The target was the ascorbate-specific PTS system EIIA component from the Terrabacteria group.

Target sequence: MEEIIAEDGIQVGCTADSWEEAIRIAAQPLRARDSIEPSYVQRMIDAVNTLGPYIVMMPGLAMAHAAPGSDVLVSDLSLAKFDRPVDFGSDKGPVEIVMCLACKDREAHIARLSRIAEKLMDDSFLGRMLACTTTTGLYELING

Starting antibody Fv, numbered sequentially along each chain: VH: EVTLKESGPALVKPTQTLTLTCTFSGFSSSTDYIGIGWIRQPPGKALEWLANIRRADRKVYNPSLKNRLTISKDTSKNQVVLTMTNMDPVDTATYYCARIGFLPPSVWGQGTMVTVSS VL: DIQMTQSPSSLSASVGDRVTITCLASEDIYKYLAWYQQKPGKAPKLLIYAASKLKSGVPSRFSGSGSGTDYTLTISSLQPEDFATYYCQQYEDYPLTFGGGTKVEIK

Backbone model:
């Protein structure tokens, strides 16, 4: 069964001074795995500047993403957990979890997204993610 | 353990095309991404990045070399090949291949010295 | 293109000295910065990535710091095996670019 997020795609203990920095930190595993070009990171930031903080999906969690494009080499997903809330200016409030989603096309990772979306429908799941203090623990929670 | 070894001619004449081969081994998973980059170093000078072959066989080249470079991968032979056209004495350097599975380049071959002269 | 300016180009030091090498990027590279050690006739060896993270097996006397455009490699107590040339390299954007190198020589 394919992982939702690889362990080297998960970070804990992150800090950021701005939402732009938070997106760059969350995207770092995708850069390190050579899944995306630098331009994809900038496109995610540009989307927030253009469209507002639409990526804040629920209180405490944002899913950074941009339209599919040639700057995505492989569809991939990463997650960063922040020690302090990051303010995106959303009416849903600040976030402690920033995920980064990269798609080669609109269909590329629907199964992966469906699995994480099902977990997020559980009201307690975000709280359980926030309680994790290790990368391995968070990996097991997400992919379990 | 991942190992890389460069092979190719030690001597080329000006205007000839250089072909270098990077042979790799020791990857622990048959599904692992295998990416290779090429870097050169003229004697006594700094390192210069040349090209990477990346995930999904995407290729990226140093633009200063004006399309003189071509990189390709043959996974059946565990090889990555770099060609560089129109060689000139200023291209005299040690040429390295390196693994790019986690940027920056982390595992390097021993290098192969290429001299360009008449 | 992101230019990397490395200083000094060379330095002389004694065993036990604290050595500091600086790299300046022409634009923000967001800590996508690596440090390499190279001995004569050998390939470069990765010491530090992400500006401050030591590669496995690298002695703790090596450390990296910095952010934005300014980055530093420090060797807290120089050892005989540390006499080498050191390079920084940014990997924020293509083309990948290296600093000019710093040769650390025995005094």
């Amino acid at each position: 069964m394919e992982e939702i997020i690889a362990e080297d795609g998960i970070q804990v203990g992150c800090t950021a001074d701005s939402w732009e920095e938070a997106i760059r930190i969350a995207a770092q595993p995708l850069r390190a795995r050579d899944s995306i070009e630098p331009s994809y990171v900038q496109r995610m930031i540009d989307a927030v500047n253009t469209l507002g903080p639409y990526i804040v999906m629920m209180p405490g969690l944002a899913m950074a993403h941009a339209a599919p494009g040639s700057d995505v080499l492989v569809s991939d997903l990463s997650l960063a957990k922040f020690d302090r809330p990051v303010d995106f200016g959303s009416d849903k409030g600040p976030v402690e979890i920033v995920m980064c989603l990269a798609c080669k096309d609109r269909e590329a990772h629907i199964a992966r997204l469906s699995r994480i979306a099902e977990k997020l429908m559980d009201d307690s799941f975000l709280g359980r993610m926030l309680a994790c203090t290790t990368t391995t623990g968070l990996y097991e929670l997400i992919n379990g | 353990e991942v190992t890389l070894k460069e092979s190719g001619p030690a001597l080329v004449k000006p205007t000839q095309t250089l072909t270098l081969t990077c042979t790799f081994s020791g990857f622990s998973s048959s599904t692992d991404y295998i990416g290779i980059g090429w870097i050169r170093q003229p004697p006594g000078k700094a390192l210069e990045w040349l090209a990477n072959i990346r995930r999904a066989d995407r290729k990226v080249y140093n633009p200063s070399l004006k399309n003189r470079l071509t990189i390709s991968k043959d996974t059946s032979k565990n090889q990555v090949v770099l060609t560089m056209t129109n060689m000139d004495p200023v291209d005299t350097a040690t040429y390295y291949c390196a693994r790019i599975g986690f940027l920056p380049p982390s595992v390097w071959g021993q290098g192969t010295m290429v001299t360009v002269s008449s | 293109d992101i230019q990397m300016t490395q200083s000094p180009s060379s330095l002389s030091a004694s065993v036990g000295d604290r050595v500091t090498i600086t790299c300046l990027a022409s634009e923000d590279i967001y800590k996508y910065l690596a440090w390499y050690q190279q001995k004569p006739g050998k390939a470069p060896k990765l010491l530090i990535y992400a500006a401050s993270k030591l590669k496995s097996g690298v002695p703790s006397r090596f450390s990296g710091s910095g952010s934005g455009t300014d980055y530093t490699l420090t060797i807290s107590s120089l050892q005989p095996e540390d006499f080498a040339t050191y390079y920084c390299q940014q990997y924020e954007d293509y083309p990948l670019t290296f600093g000019g190198g710093t040769k650390v020589e025995i005094k």

All structures and outcomes below were computed, and none was measured.

## Candidate 1

As far as predicted binding went, light Y94D was detrimental. In CDR-L3, Tyr94 had only grazed target Asp34 and Glu37, and the variant could not be placed reliably. A carboxylate beside those two acids probably caused repulsion. The starting design remained the incumbent.

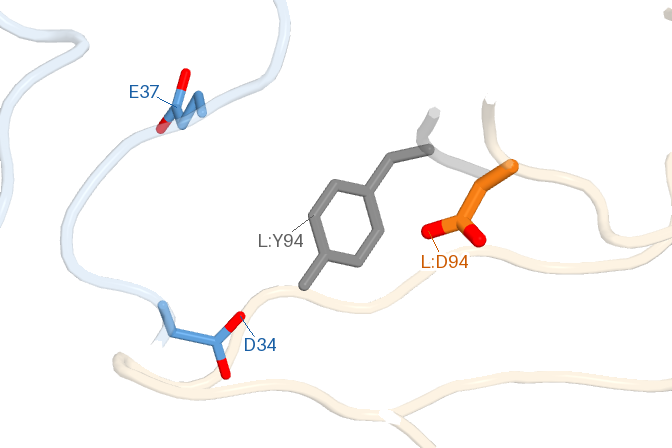
Light Y94D near target Asp34 and Glu37, with the old side chain gray, the new one orange and target residues blue. These views use one predicted model apiece and draw its polar contacts as dashes; some don't hold up in repeat predictions, and the text doesn't count them.

## Candidate 2

Following heavy G101E, the antibody was predicted to bind more weakly. Gly101 in CDR-H3 had lain just against target Ala32 and Arg33. No dependable pose emerged, perhaps because glutamate lacked room or the loop needed glycine's flexibility.

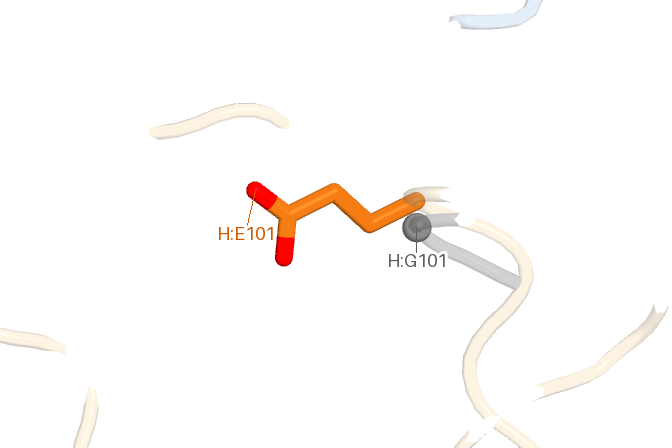
Heavy G101E, with no target residue close enough to draw.

## Candidate 3

Modelled binding after heavy R58Y + F102W + L103F + light Y30K was worse than the incumbent's. Heavy Arg58 had hydrogen-bonded to the backbone of target Ser70 and Val72, heavy Phe102 and Leu103 had bordered target Ala32, and light Tyr30 had rested on target Arg24. The variant's placement was uncertain, and either lost bonds or added CDR-H3 bulk could have contributed.

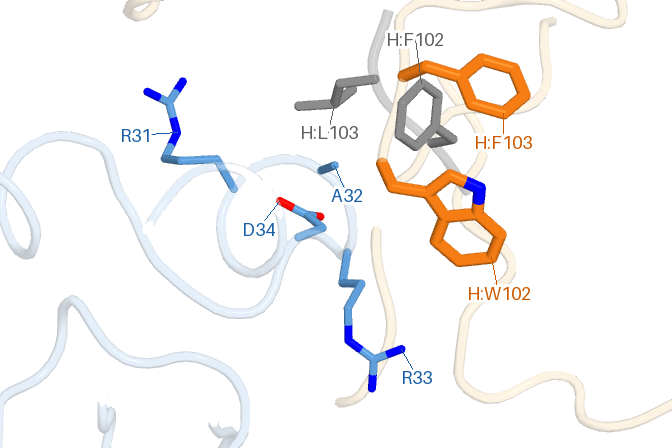
Heavy F102W + L103F overlaid on the earlier pose, near target Arg31 through Asp34.

## Candidate 4

For light Y30H + Y32D, predicted affinity was sharply up, making this the incumbent. In CDR-L1, His30 kept tyrosine's packing against target Arg24 and added a hydrogen bond. Light Asp32 traded packing against target Gln28 and Arg31 for a salt bridge to Arg31. Both polar groups plausibly suited these arginines, but neither mutation was tested alone.

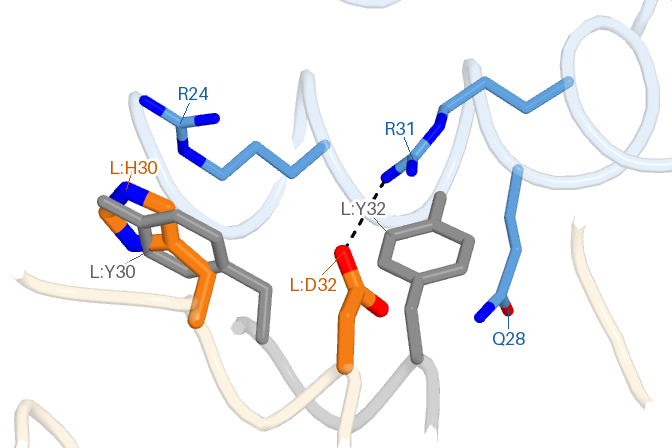
Light Y30H + Y32D with target Arg24, Gln28 and Arg31.

## Candidate 5

Introducing heavy R54E greatly decreased predicted affinity. Arg54 in CDR-H2 had formed salt bridges with target Asp34 and Glu37 and leaned on target Leu73. Reversing its charge likely turned attraction into repulsion, and no credible complex resulted.

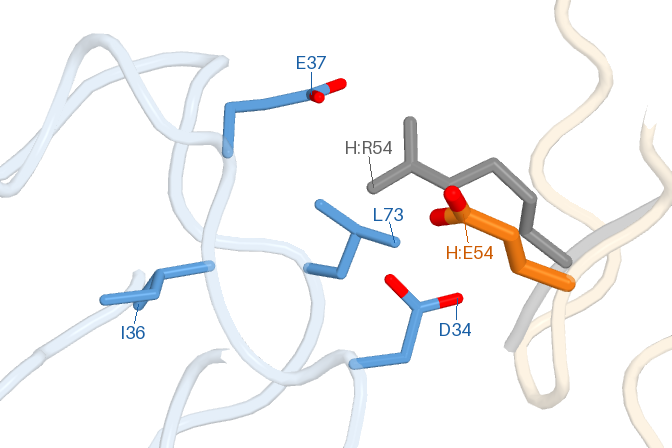
Heavy R54E overlaid on the earlier pose, near target Asp34, Glu37 and Leu73.

## Candidate 6

By the model's reckoning, heavy R54Y + F102Y + light D32G + D93E bound far more weakly than the incumbent. The mutations removed the charges pairing heavy Arg54 with target Asp34 and Glu37, and light Asp32 with target Arg31. The other two changes were conservative, at residues touching target Pro38. Lost salt bridges seemed the likeliest cause, though the pose was unresolved.

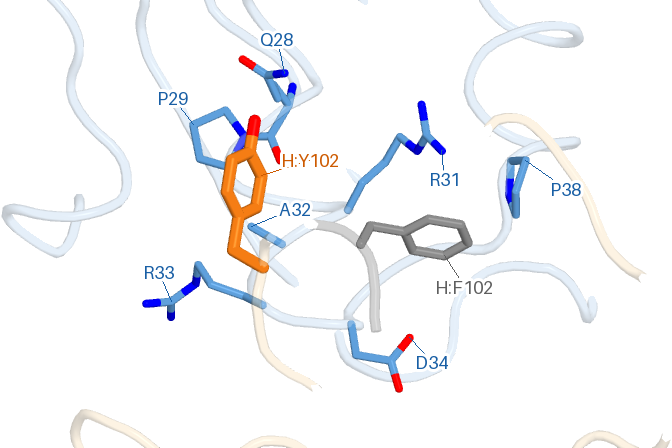
Heavy F102Y overlaid on the earlier pose, near target Arg31, Ala32 and Pro38.

## Candidate 7

For predicted binding, heavy Y33V + I100K + F102M + light D32Y was beneficial, and all four were carried forward. Heavy Lys100 hydrogen-bonded to the backbone of target Ala32, where isoleucine had made no lasting contact. Heavy Val33 gave up tyrosine's contacts with target Asp8 and Arg33. Flexible heavy Met102 covered both, plus target Ala32, whereas phenylalanine had lain against target Arg31 and Pro38.

Restored light Tyr32 exchanged the salt bridge for packing against target Arg31 and a hydrogen bond to the backbone of target Arg24. That bridge was apparently dispensable in this combination, though no single mutation could be credited.

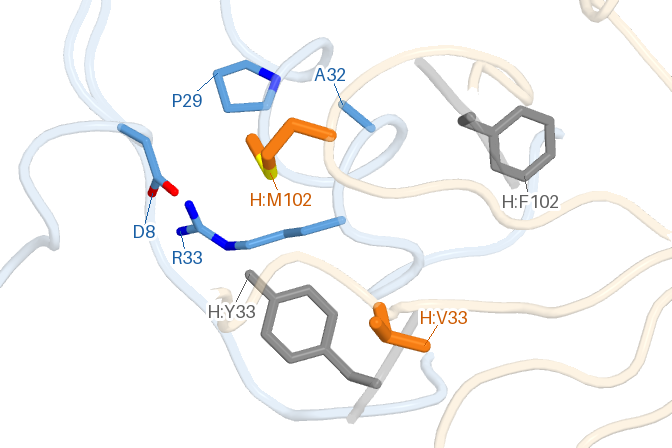
Heavy Y33V + F102M near target Asp8, Ala32 and Arg33, with the old binder overlaid on the new pose.

## Candidate 8

Following heavy R54A, the antibody was expected to bind far more weakly. Alanine touched target Arg33 and Asp34 but could not replace the two salt bridges. The pose shifted, and heavy Met102 lost target Asp8 and Ala32, suggesting that heavy Arg54 also held its neighbours in register.

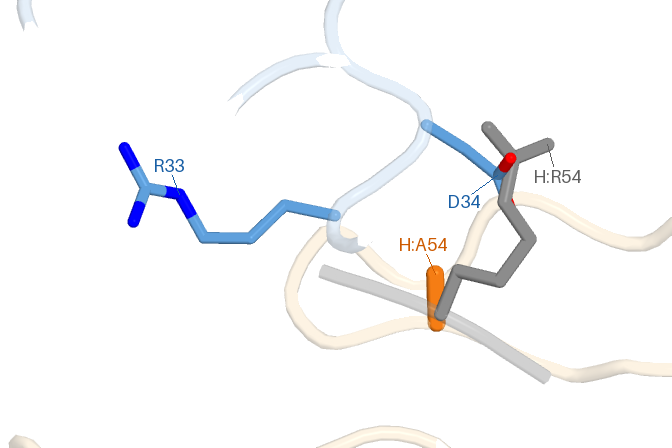
Heavy R54A near target Arg33 and Asp34, with the old binder overlaid on the new pose.

## Candidate 9

Computed binding after heavy R54T + R55L + G101N + light Y91F was far worse than the incumbent's, with no trustworthy pose. Besides heavy Arg54, this removed heavy Arg55, which had hydrogen-bonded to target Ser35 and the Arg33 backbone. Those losses probably mattered most, since heavy Gly101 had only brushed the target and light Tyr91 had bonded through its backbone.

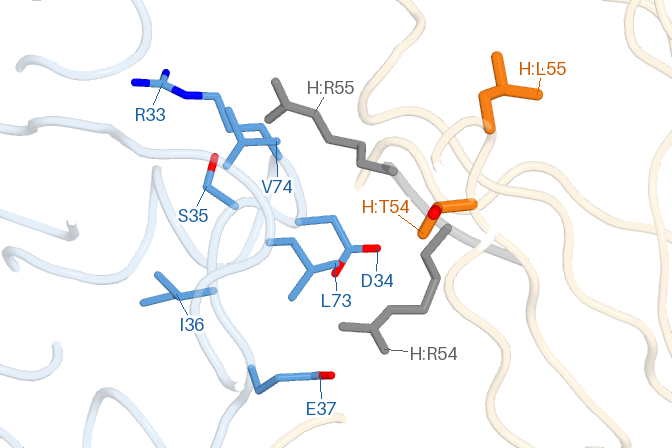
Heavy R54T + R55L overlaid on the earlier pose, near target Asp34, Ser35 and Glu37.

## Candidate 10

For heavy R54Y alone, predicted affinity was sharply down, and the antibody found no convincing placement. Tyrosine offered bulk and a hydroxyl, but apparently neither replaced arginine's charge beside target Asp34 and Glu37.

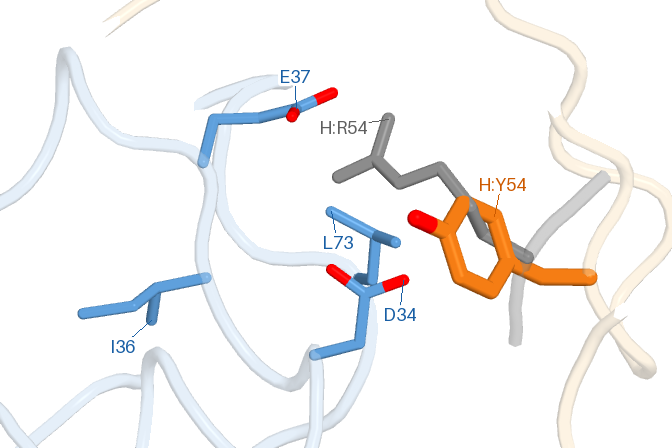
Heavy R54Y overlaid on the earlier pose, near target Asp34, Glu37 and Leu73.

## Candidate 11

Introducing heavy G35N increased predicted affinity, and the variant became the incumbent. This CDR-H1 glycine had made no persistent contact, whereas asparagine hydrogen-bonded to target Asp34. An amide donor suited that acid, and the bond presumably outweighed lost packing between heavy Arg54 and target Leu73 and between light Tyr94 and target Pro38.

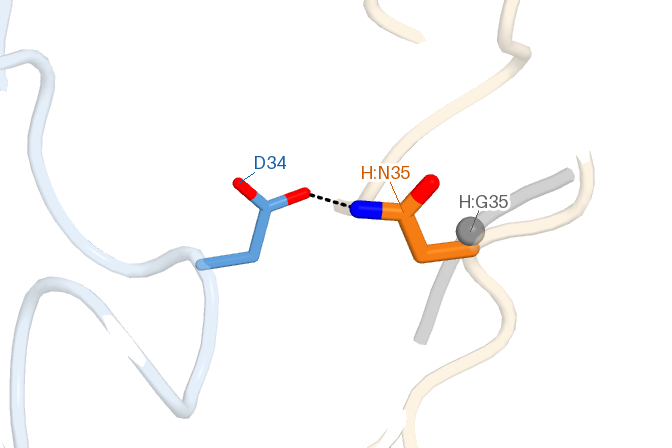
Heavy G35N with target Asp34.

## Candidate 12

The model made heavy R55Y a far weaker binder than the incumbent. Tyrosine relieved the closeness of like charges at target Arg33 and still hydrogen-bonded there, but lost the bonds to target Asp34 and Ser35. The salt bridge to target Asp34 also passed from heavy Arg54 to heavy Lys100. Arginine's polar network seemed worth more than the relief from repulsion.

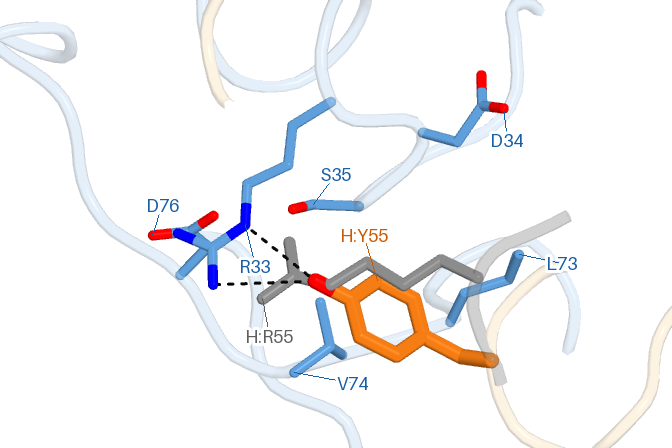
Heavy R55Y with target Arg33, Asp34, Ser35, Leu73 and Val74.

## Candidate 13

As for modelled binding, heavy V33K + R54H + G101A + light Y32N was strongly detrimental. Shorter, mostly neutral heavy His54 touched target Asp34 but made neither salt bridge, plausibly the main cost. Heavy Lys33 and Ala101 found no stable partners, and light Asn32 only skimmed target Arg31, where tyrosine had packed.

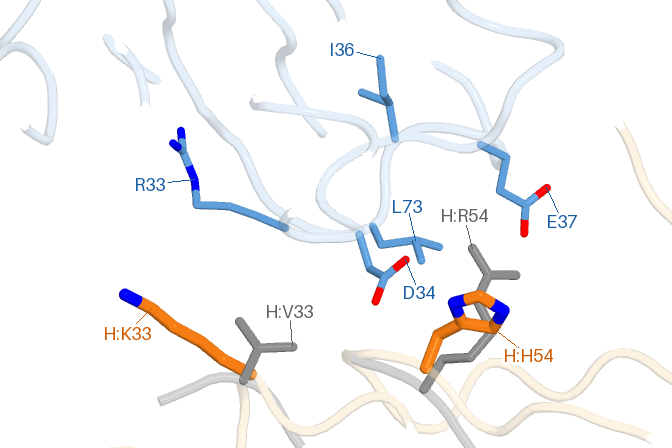
Heavy V33K + R54H with target Arg33, Asp34 and Glu37.

## Candidate 14

Following heavy V33R + A56F + M102F + light Y32E, predicted binding was much weaker. New salt bridges joined heavy Arg33 to target Asp8 and light Glu32 to target Arg31. Heavy Phe56 covered target Leu73 and Val74, and heavy Phe102 met target Gln28 and Ala32. However, heavy Arg33 approached the like-charged target Arg33, while heavy Asn35 and Arg55 lost their bonds to target Asp34 and Ser35, respectively. The gains may have come at the expense of the central network.

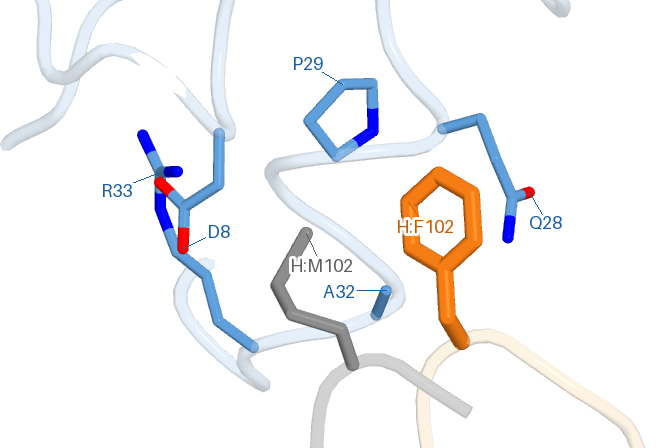
Heavy M102F with target Asp8, Gln28, Ala32 and Arg33.

## Candidate 15

Expected binding after light H30Q + E92Q was worse than the incumbent's. In CDR-L3, Gln92 kept its backbone bond to target Arg31 but reduced the salt bridge to a hydrogen bond. Light Gln30 scarcely reached target Arg24, where histidine's ring had packed. Either loss could have loosened the interface.

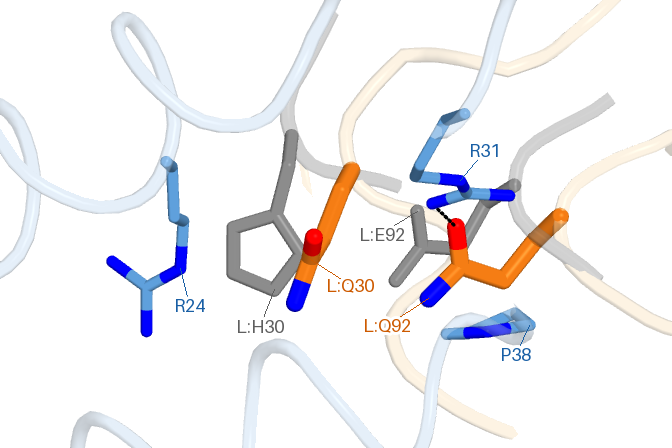
Light H30Q + E92Q with target Arg24, Arg31 and Pro38.

## Candidate 16

For heavy R55H + light Y32S + Y91E + E92D, predicted affinity was far down, and the binding mode was unclear. Histidine was probably too short to reproduce heavy Arg55's hydrogen bonds. All three light residues had engaged target Arg31, so two contact patches changed together and the blame could not be divided.

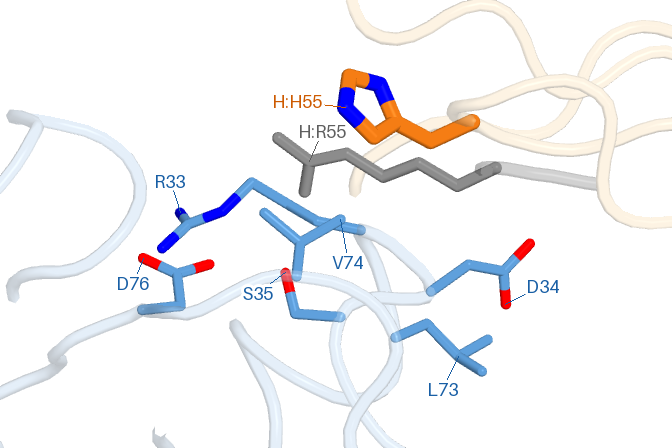
Heavy R55H overlaid on the earlier pose, near target Arg33, Asp34, Ser35 and Val74.

## What the predictions favored

The best design was candidate 11, carrying heavy Y33V + G35N + I100K + F102M + light Y30H. It had a confidently modelled interface and was predicted to bind far better than the start.

Final sequence: VH: EVTLKESGPALVKPTQTLTLTCTFSGFSSSTDVINIGWIRQPPGKALEWLANIRRADRKVYNPSLKNRLTISKDTSKNQVVLTMTNMDPVDTATYYCARKGMLPPSVWGQGTMVTVSS VL: DIQMTQSPSSLSASVGDRVTITCLASEDIHKYLAWYQQKPGKAPKLLIYAASKLKSGVPSRFSGSGSGTDYTLTISSLQPEDFATYYCQQYEDYPLTFGGGTKVEIK

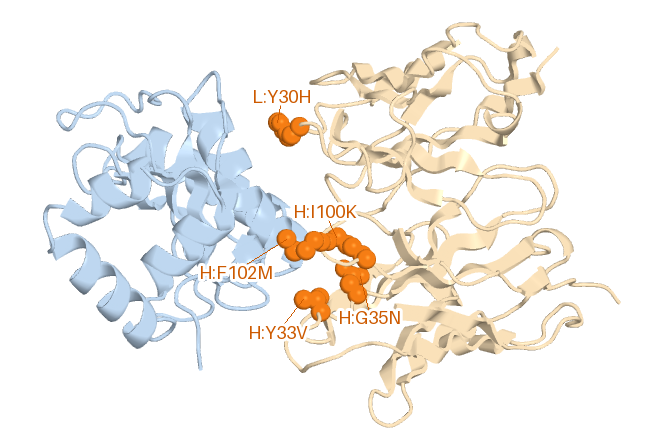
The whole final complex, with the target pale blue, the binder pale orange and side chains that differ from the start as orange spheres.

The predictions favored positive charge and hydrogen-bond donors around the target loop bearing Asp34, Ser35 and Glu37. Heavy Arg54 bridged both acids, heavy Arg55 bonded along the loop, and every candidate replacing either fared far worse. Heavy Asn35 added a donor, the only gain isolated to one mutation. Heavy Lys100 and Met102 offered a long donor and flexible packing near target Ala32, though they were only tested within a group.

On the light chain, the favored arrangement set acidic Glu92 and aromatic Tyr32 against target Arg31, and His30 against target Arg24. Light position 32 also accepted aspartate in one improved combination. The predictions disfavored acids at heavy 54, heavy 101 and light 94, along with combinations that gained outlying contacts while losing bonds to target Asp34 and Ser35.